# Changing a minibinder for a MerR family regulator

The target is a MerR family transcriptional regulator from Marixanthomonas.

Target sequence: MAHSKYIQVTTYCKQTKIDRDFVDALQQYGLIEVRTTQKEPCIAEDDITEIERMFRLHKELGINLEGIDTLNHLVKRMHDMEAELFKLKQRLKLYE

Starting binder: DDEEDEEIVVALFVPAFEKFKEELEKKGIKKGSKKILAKQLVSAYLDSAPGKSYDEEELVEKLLEAIQ

The predicted pose of the binder on its target:
Amino acid sequence: MAHSKYIQVTTYCKQTKIDRDFVDALQQYGLIEVRTTQKEPCIAEDDITEIERMFRLHKELGINLEGIDTLNHLVKRMHDMEAELFKLKQRLKLYE
Amino acid sequence: DDEEDEEIVVALFVPAFEKFKEELEKKGIKKGSKKILAKQLVSAYLDSAPGKSYDEEELVEKLLEAIQ
Repeated sequence: MAHSKYIQVTTYCKQTKIDRDFVDALQQYGLIEVRTTQKEPCIAEDDITEIERMFRLHKELGINLEGIDTLNHLVKRMHDMEAELFKLKQRLKLYE
Repeated sequence: DDEEDEEIVVALFVPAFEKFKEELEKKGIKKGSKKILAKQLVSAYLDSAPGKSYDEEELVEKLLEAIQ
């Protein structure tokens, strides 16, 4: 069937102790996609890591979803710049 | 080598921290103290960097020193 795997939102929340309201808020803000499969709301397994990362930022560090969206963009840019700097550092080592 | 890589990462945090503050202000989002913002930024970075073994509290302290 589909190559992506899904988990029911209810099962996911039970297993992880993440509030259903938080998952619903992520969907409403557009940060994740929730799909109905066999009459049940489901999330893609590929989104699980991102949900848990955003939950930690929200619950433990007290930032709202709009601020989390801002952080996500900044962190992605940091990783891109770090990767470029790492590549340059490795090239310089070749000339030593 | 790990110390040089950490210094590079801390150097990247400084402009990211300033941009984070600017974006929150532009969007009207209530922001916490400098320490809270630093923790938010460092935690977000570490959560998305699974191959790194940096100490979160150590990075937060180094960022706070760099932006003083």

All structures and binding changes here are computed predictions, not observations.

## I36->V + K39->W + Q40->Y + K52->R

What follows from changing helix 2 and the loop beyond it?

Predicted binding is weaker, so the starting design stays. V36, W39 and Y40 all touch the target's L61, but Q40's hydrogen bond to that backbone disappears and binder A44 loses target L57. The rings may crowd this hydrophobic patch.

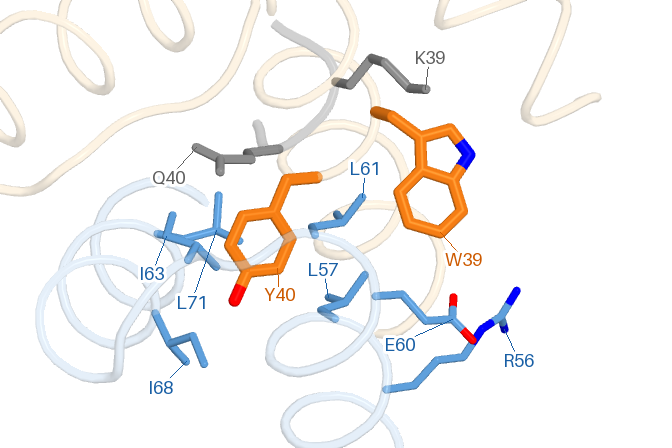
Q40->Y and K39->W near target L57, L61 and I63, with old side chains gray, new ones orange and target residues blue. In every panel, a dashed line is a polar contact in that particular model; only those that persist from model to model count as bonds in the text.

## F20->L + K27->M + I36->R + K52->L

How do these changes across both helices and a loop fare?

Computed binding goes down. The smaller L20 keeps the target's L71 and L74 but loses I63 and T70. M27 cannot replace lysine's hydrogen bond to target T70, nor L52 its salt bridge to target E82. New contacts, including R36's bond to the target's E60 backbone, apparently fail to compensate.

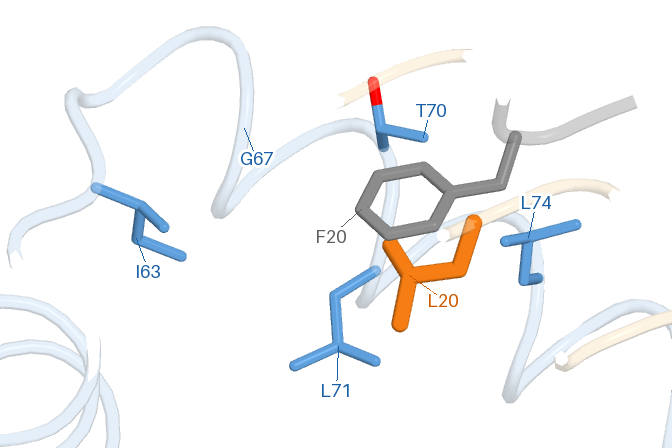
F20->L beside target I63, T70, L71 and L74.

## F20->L + K27->A + I29->L + A44->S

What if leucine at 20 has different company?

This design ranks far worse and cannot be placed reliably on the target. Shortening F20 and K27 probably removes support around target T70, while S44 brings a polar group to a site facing target L57 and L71.

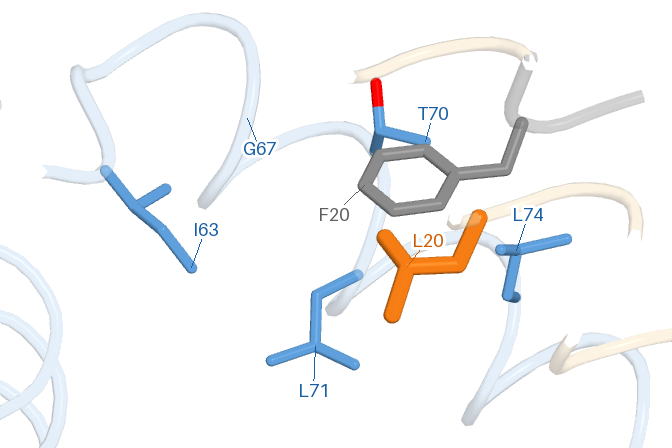
F20->L with target I63, G67, T70, L71 and L74.

## D1->S + A49->Y

What do these two loop changes do?

Predicted binding is essentially unchanged, and neither is kept. Y49 rests against the target's V75 and H79, but D1's salt bridge to target K93 goes, as does binder S48's hydrogen bond to H79. Gains and losses may cancel.

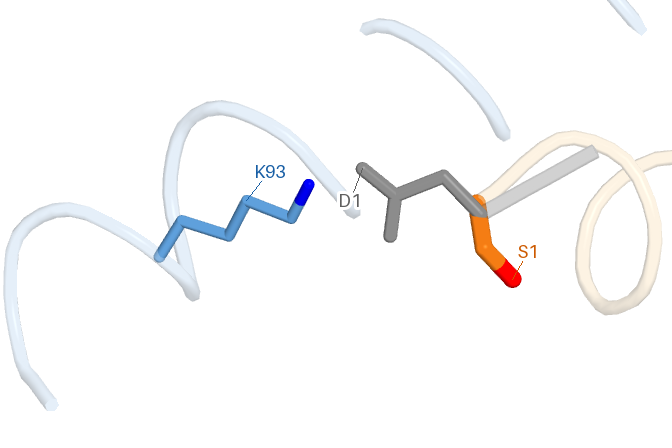
D1->S near target K93.

## E23->R + K27->N + Q40->R

How do different polar side chains fare in both helices?

The predicted effect is strongly negative, with no dependable binding arrangement. E23 and K27 had contacted the target's T70, which the shorter N27 may not reach. R40 plausibly puts charge against hydrophobic target L61 and I63.

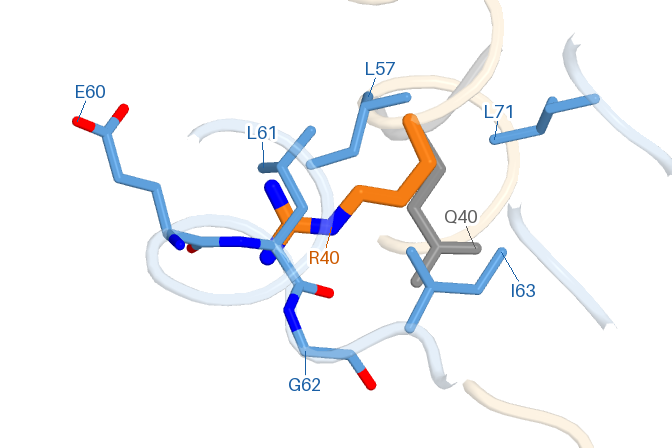
Q40->R, overlaid on the earlier pose, near target L57, L61 and I63.

## D5->E + L12->N + Q40->V + Y45->K

What happens when four interface positions change together?

Computed binding drops sharply, and the binder's placement becomes uncertain. L12 had covered the target's M81, E82 and L85, and Y45 its M78 and H79. Asparagine and lysine probably replace those nonpolar surfaces poorly, though neither is tested alone.

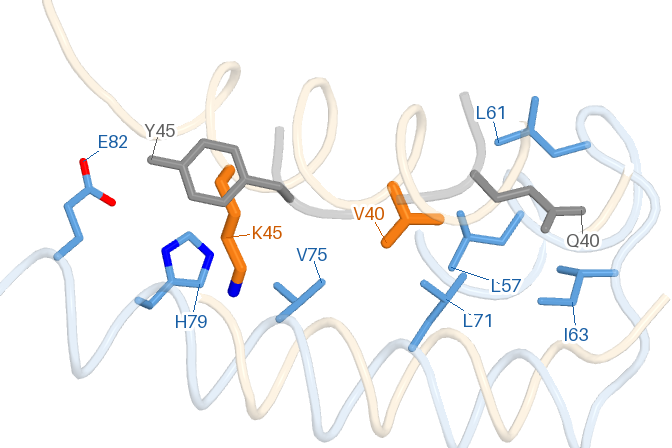
Q40->V and Y45->K, overlaid on the earlier pose, near target L61, I63, H79 and E82.

## F13->G + L24->I + Q40->H + A44->G

What does a set placing glycine in each helix do?

It is expected to give a much weaker binder, with no trustworthy pose. Glycine removes the side chains that met target M78 (F13) and target L57 and L71 (A44), and may also loosen the helices.

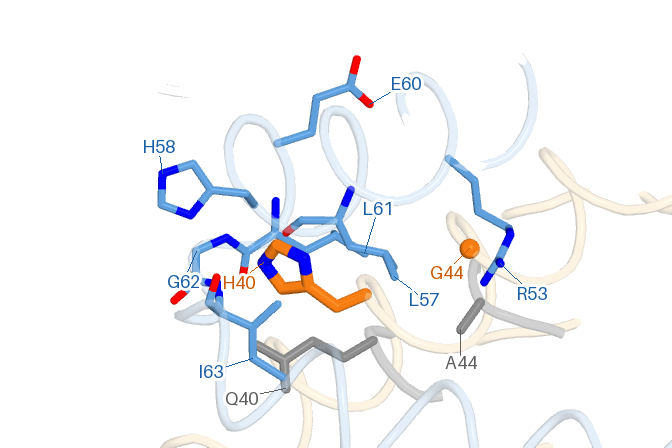
Q40->H and A44->G, overlaid on the earlier pose, near target R53, L57 and L61.

## D47->S + K52->R

How does this pair around the end of helix 2 fare?

Predicted binding is stronger, and this becomes the running best. S47 stays against the target's R53 but gives up aspartate's salt bridge to R56, while R52 preserves the bridge to target E82. These contacts do not explain the gain.

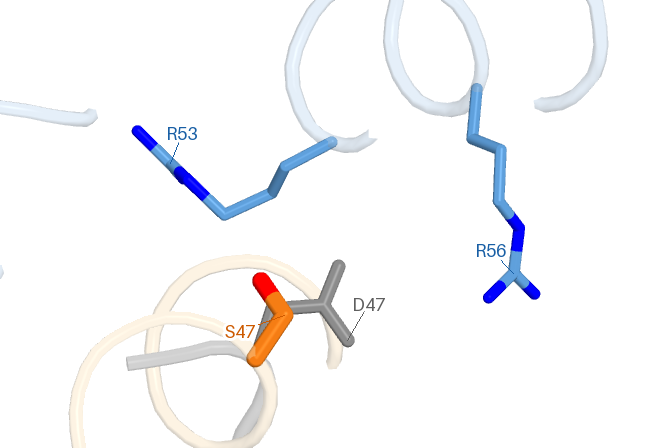
D47->S beside target R53 and R56.

## K19->I + F20->Y + K26->R + I29->D

What comes of changing helix 1 and the following loop?

Computed binding goes up, so all four carry forward. I19 offers the target's L74 a fully nonpolar neighbor, a plausible benefit. Y20 keeps target T70 and L71 but loses L74, D29 loses target E66, and R26 makes no lasting contact.

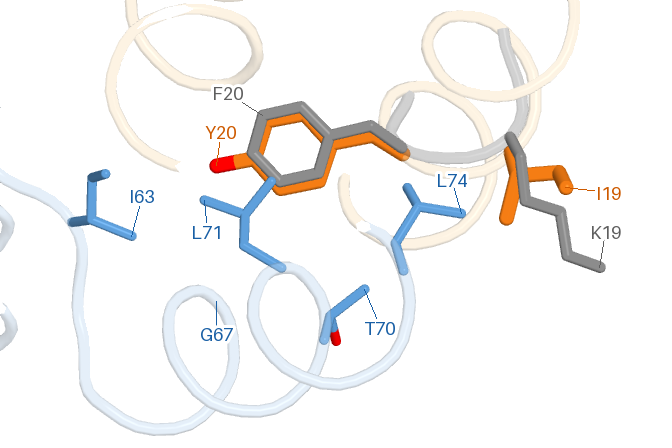
F20->Y and K19->I near target T70, L71 and L74.

## E23->L + Y45->N

What is the effect of one change in each helix?

The design ranks far worse, and its pose is unreliable. E23 had touched target T70. Y45 had spanned the target's V75, M78 and H79 and hydrogen-bonded to E82, a reach that asparagine probably cannot match.

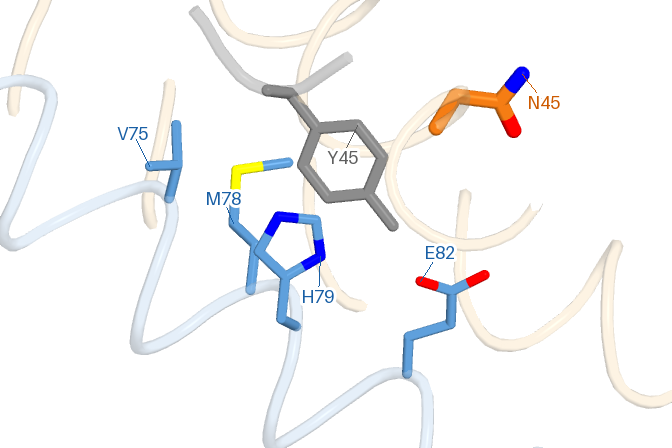
Y45->N, overlaid on the earlier pose, with target V75, M78, H79 and E82.

## F13->M + I19->W

How do other hydrophobic residues fare in helix 1?

The predicted effect is neutral, and the running best stands. M13 keeps the target's M78, suggesting that a ring is optional there. W19 reaches target T70 as well as L74, without evident net benefit.

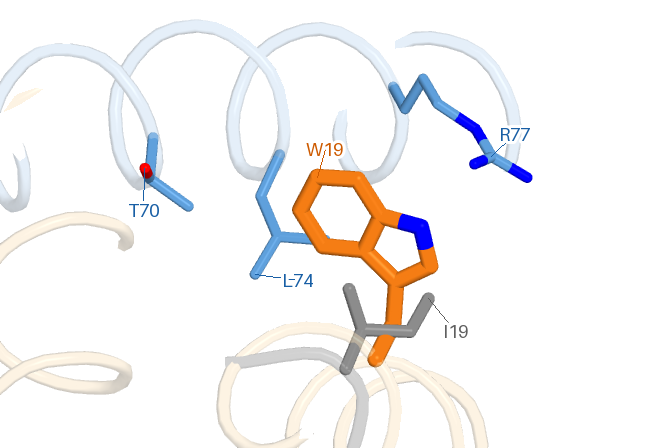
I19->W near target T70, L74 and R77.

## D1->A + L12->Y + K39->V + R52->F

What happens when uncharged residues go into these positions?

This is expected to be a weaker binder. Y12 retains leucine's contacts and bonds to the target's M81 backbone, but V39 only grazes target L61. Salt bridges to the target's E82, K89 and K93 vanish, which may outweigh the new bond.

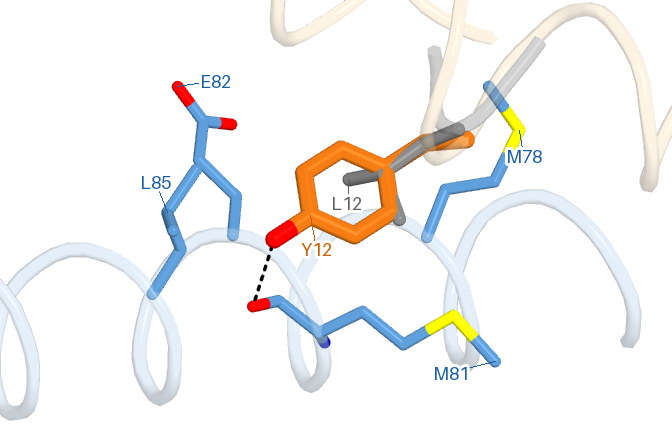
L12->Y among target M78, M81, E82 and L85.

## K27->R + K34->D + P50->K

What do these charged replacements do?

The predicted effect is positive, making this the running best. Like lysine, R27 lies against the target's E66, but its guanidinium group allows hydrogen bonds to both that backbone and T70. This is a plausible cause, although D34 and K50, without steady target contacts, could help indirectly.

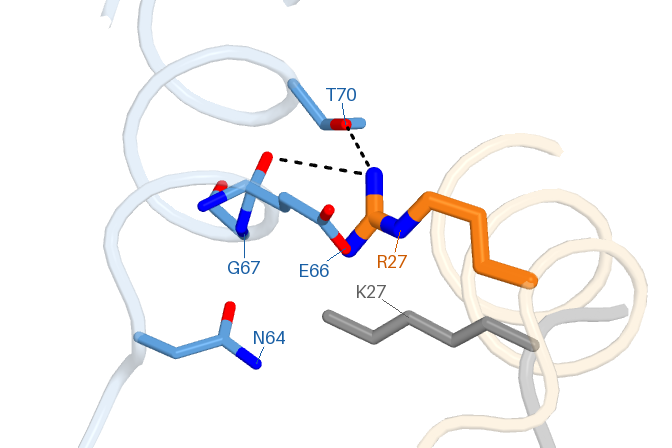
K27->R beside target E66, G67 and T70.

## L12->I + Y20->F + R27->K + K50->P

What if three earlier residues return alongside isoleucine at 12?

Predicted binding weakens. K27 still bonds to the target's T70 but loses E66, while F20 keeps tyrosine's partners. The branched I12 touches target M78 instead of L85, and binder I8 also leaves L85, suggesting that helix 1 sits less well.

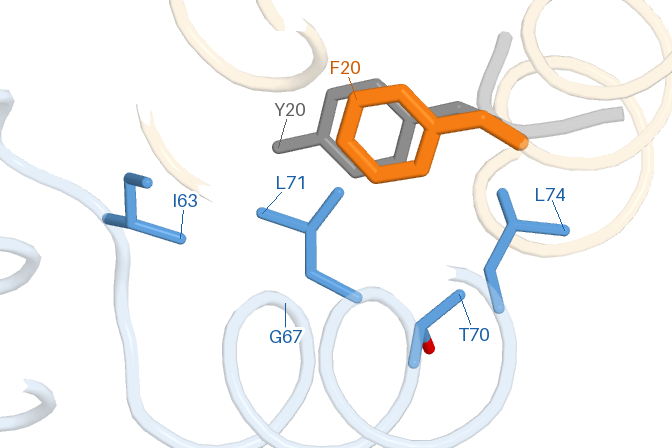
Y20->F near target T70, L71 and L74.

## E4->D + D5->I + F13->E

How does rearranging charge along helix 1 play out?

Computed binding falls steeply. None of the new residues holds a steady contact. D5's salt bridge to target K89 and its contact with F86 are gone, and charged E13 probably suits the target's nonpolar M78 poorly.

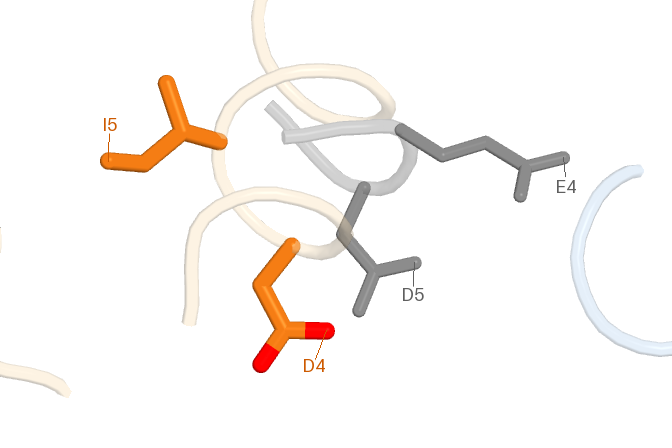
D5->I and E4->D, with the earlier binder overlaid on the new pose and no target residues drawn.

## D5->V + I8->M + E23->Y + D29->T

What follows from changes near both ends of helix 1?

The design ranks worse. T29 removes a negative charge near the target's E66, and Y23 hydrogen-bonds to E66, but binder R27 loses its bonds there and at T70. V5 and M8 also give up target L85, F86 and K89 between them, probably adding to the cost.

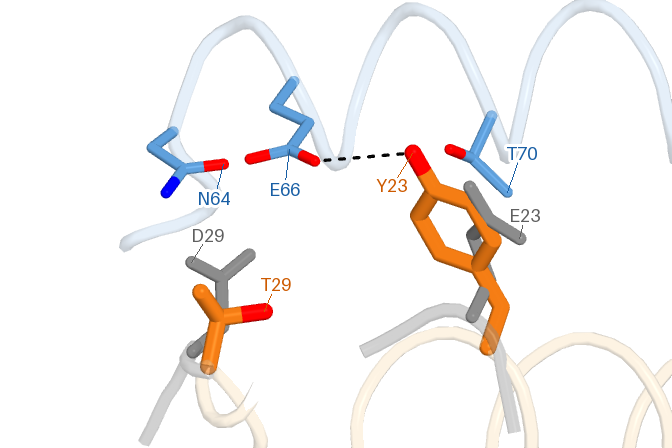
E23->Y and D29->T near target N64, E66 and T70.

## F13->W + G51->S

How do a larger ring and a loop serine fare?

Predicted binding is much weaker, although W13 still touches the target's M78 and position 51 has no steady contact before or after. The contacts leave this unexplained; tryptophan may be too bulky, or the loop may need glycine's flexibility.

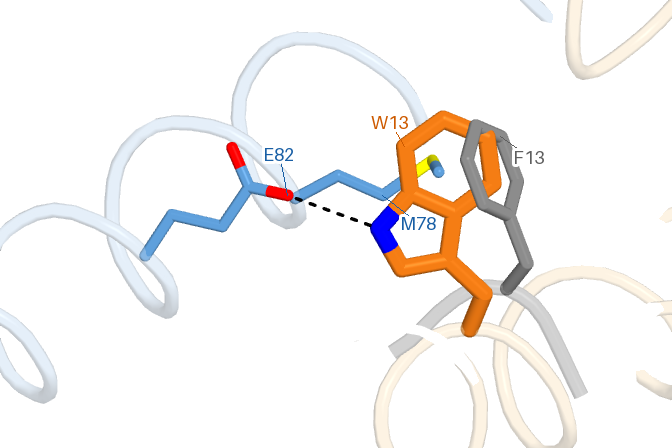
F13->W beside target M78 and E82.

## What the predictions favor

The best design overall carries K19->I + F20->Y + K26->R + K27->R + I29->D + K34->D + D47->S + P50->K + K52->R. It ranks far better than the start, with a confidently modelled interface.

Final binder: DDEEDEEIVVALFVPAFEIYKEELERRGDKKGSDKILAKQLVSAYLSSAKGRSYDEEELVEKLLEAIQ

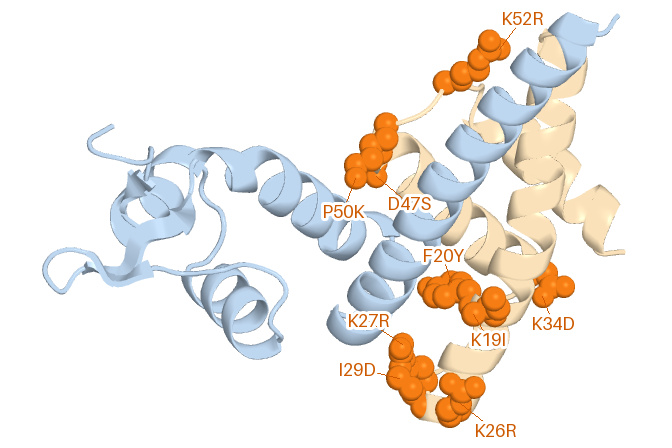
The final complex, with the target pale blue, the binder pale orange and side chains differing from the start as orange spheres.

The predictions favor nonpolar coverage of the target's helical surface. Binder I8 and L12 cover target L85, phenylalanine or methionine at 13 meets M78, and hydrophobic 19 and aromatic 20 serve the patch around L71 and L74. In helix 2, small A44 fits target L57 and L71, while Y45 combines a broad ring against V75, M78 and H79 with a hydrogen bond to E82.

Polar groups complete the interface: binder D5 pairs with target K89, R27 bonds to the E66 backbone and T70, and S47 and S48 bond to R53 and H79, respectively.

Because changes come in groups, individual preferences remain inferences. The predictions disfavor designs that shrink 20, replace Q40 or Y45, put glycine, glutamate or tryptophan at 13, or give up D5's charge.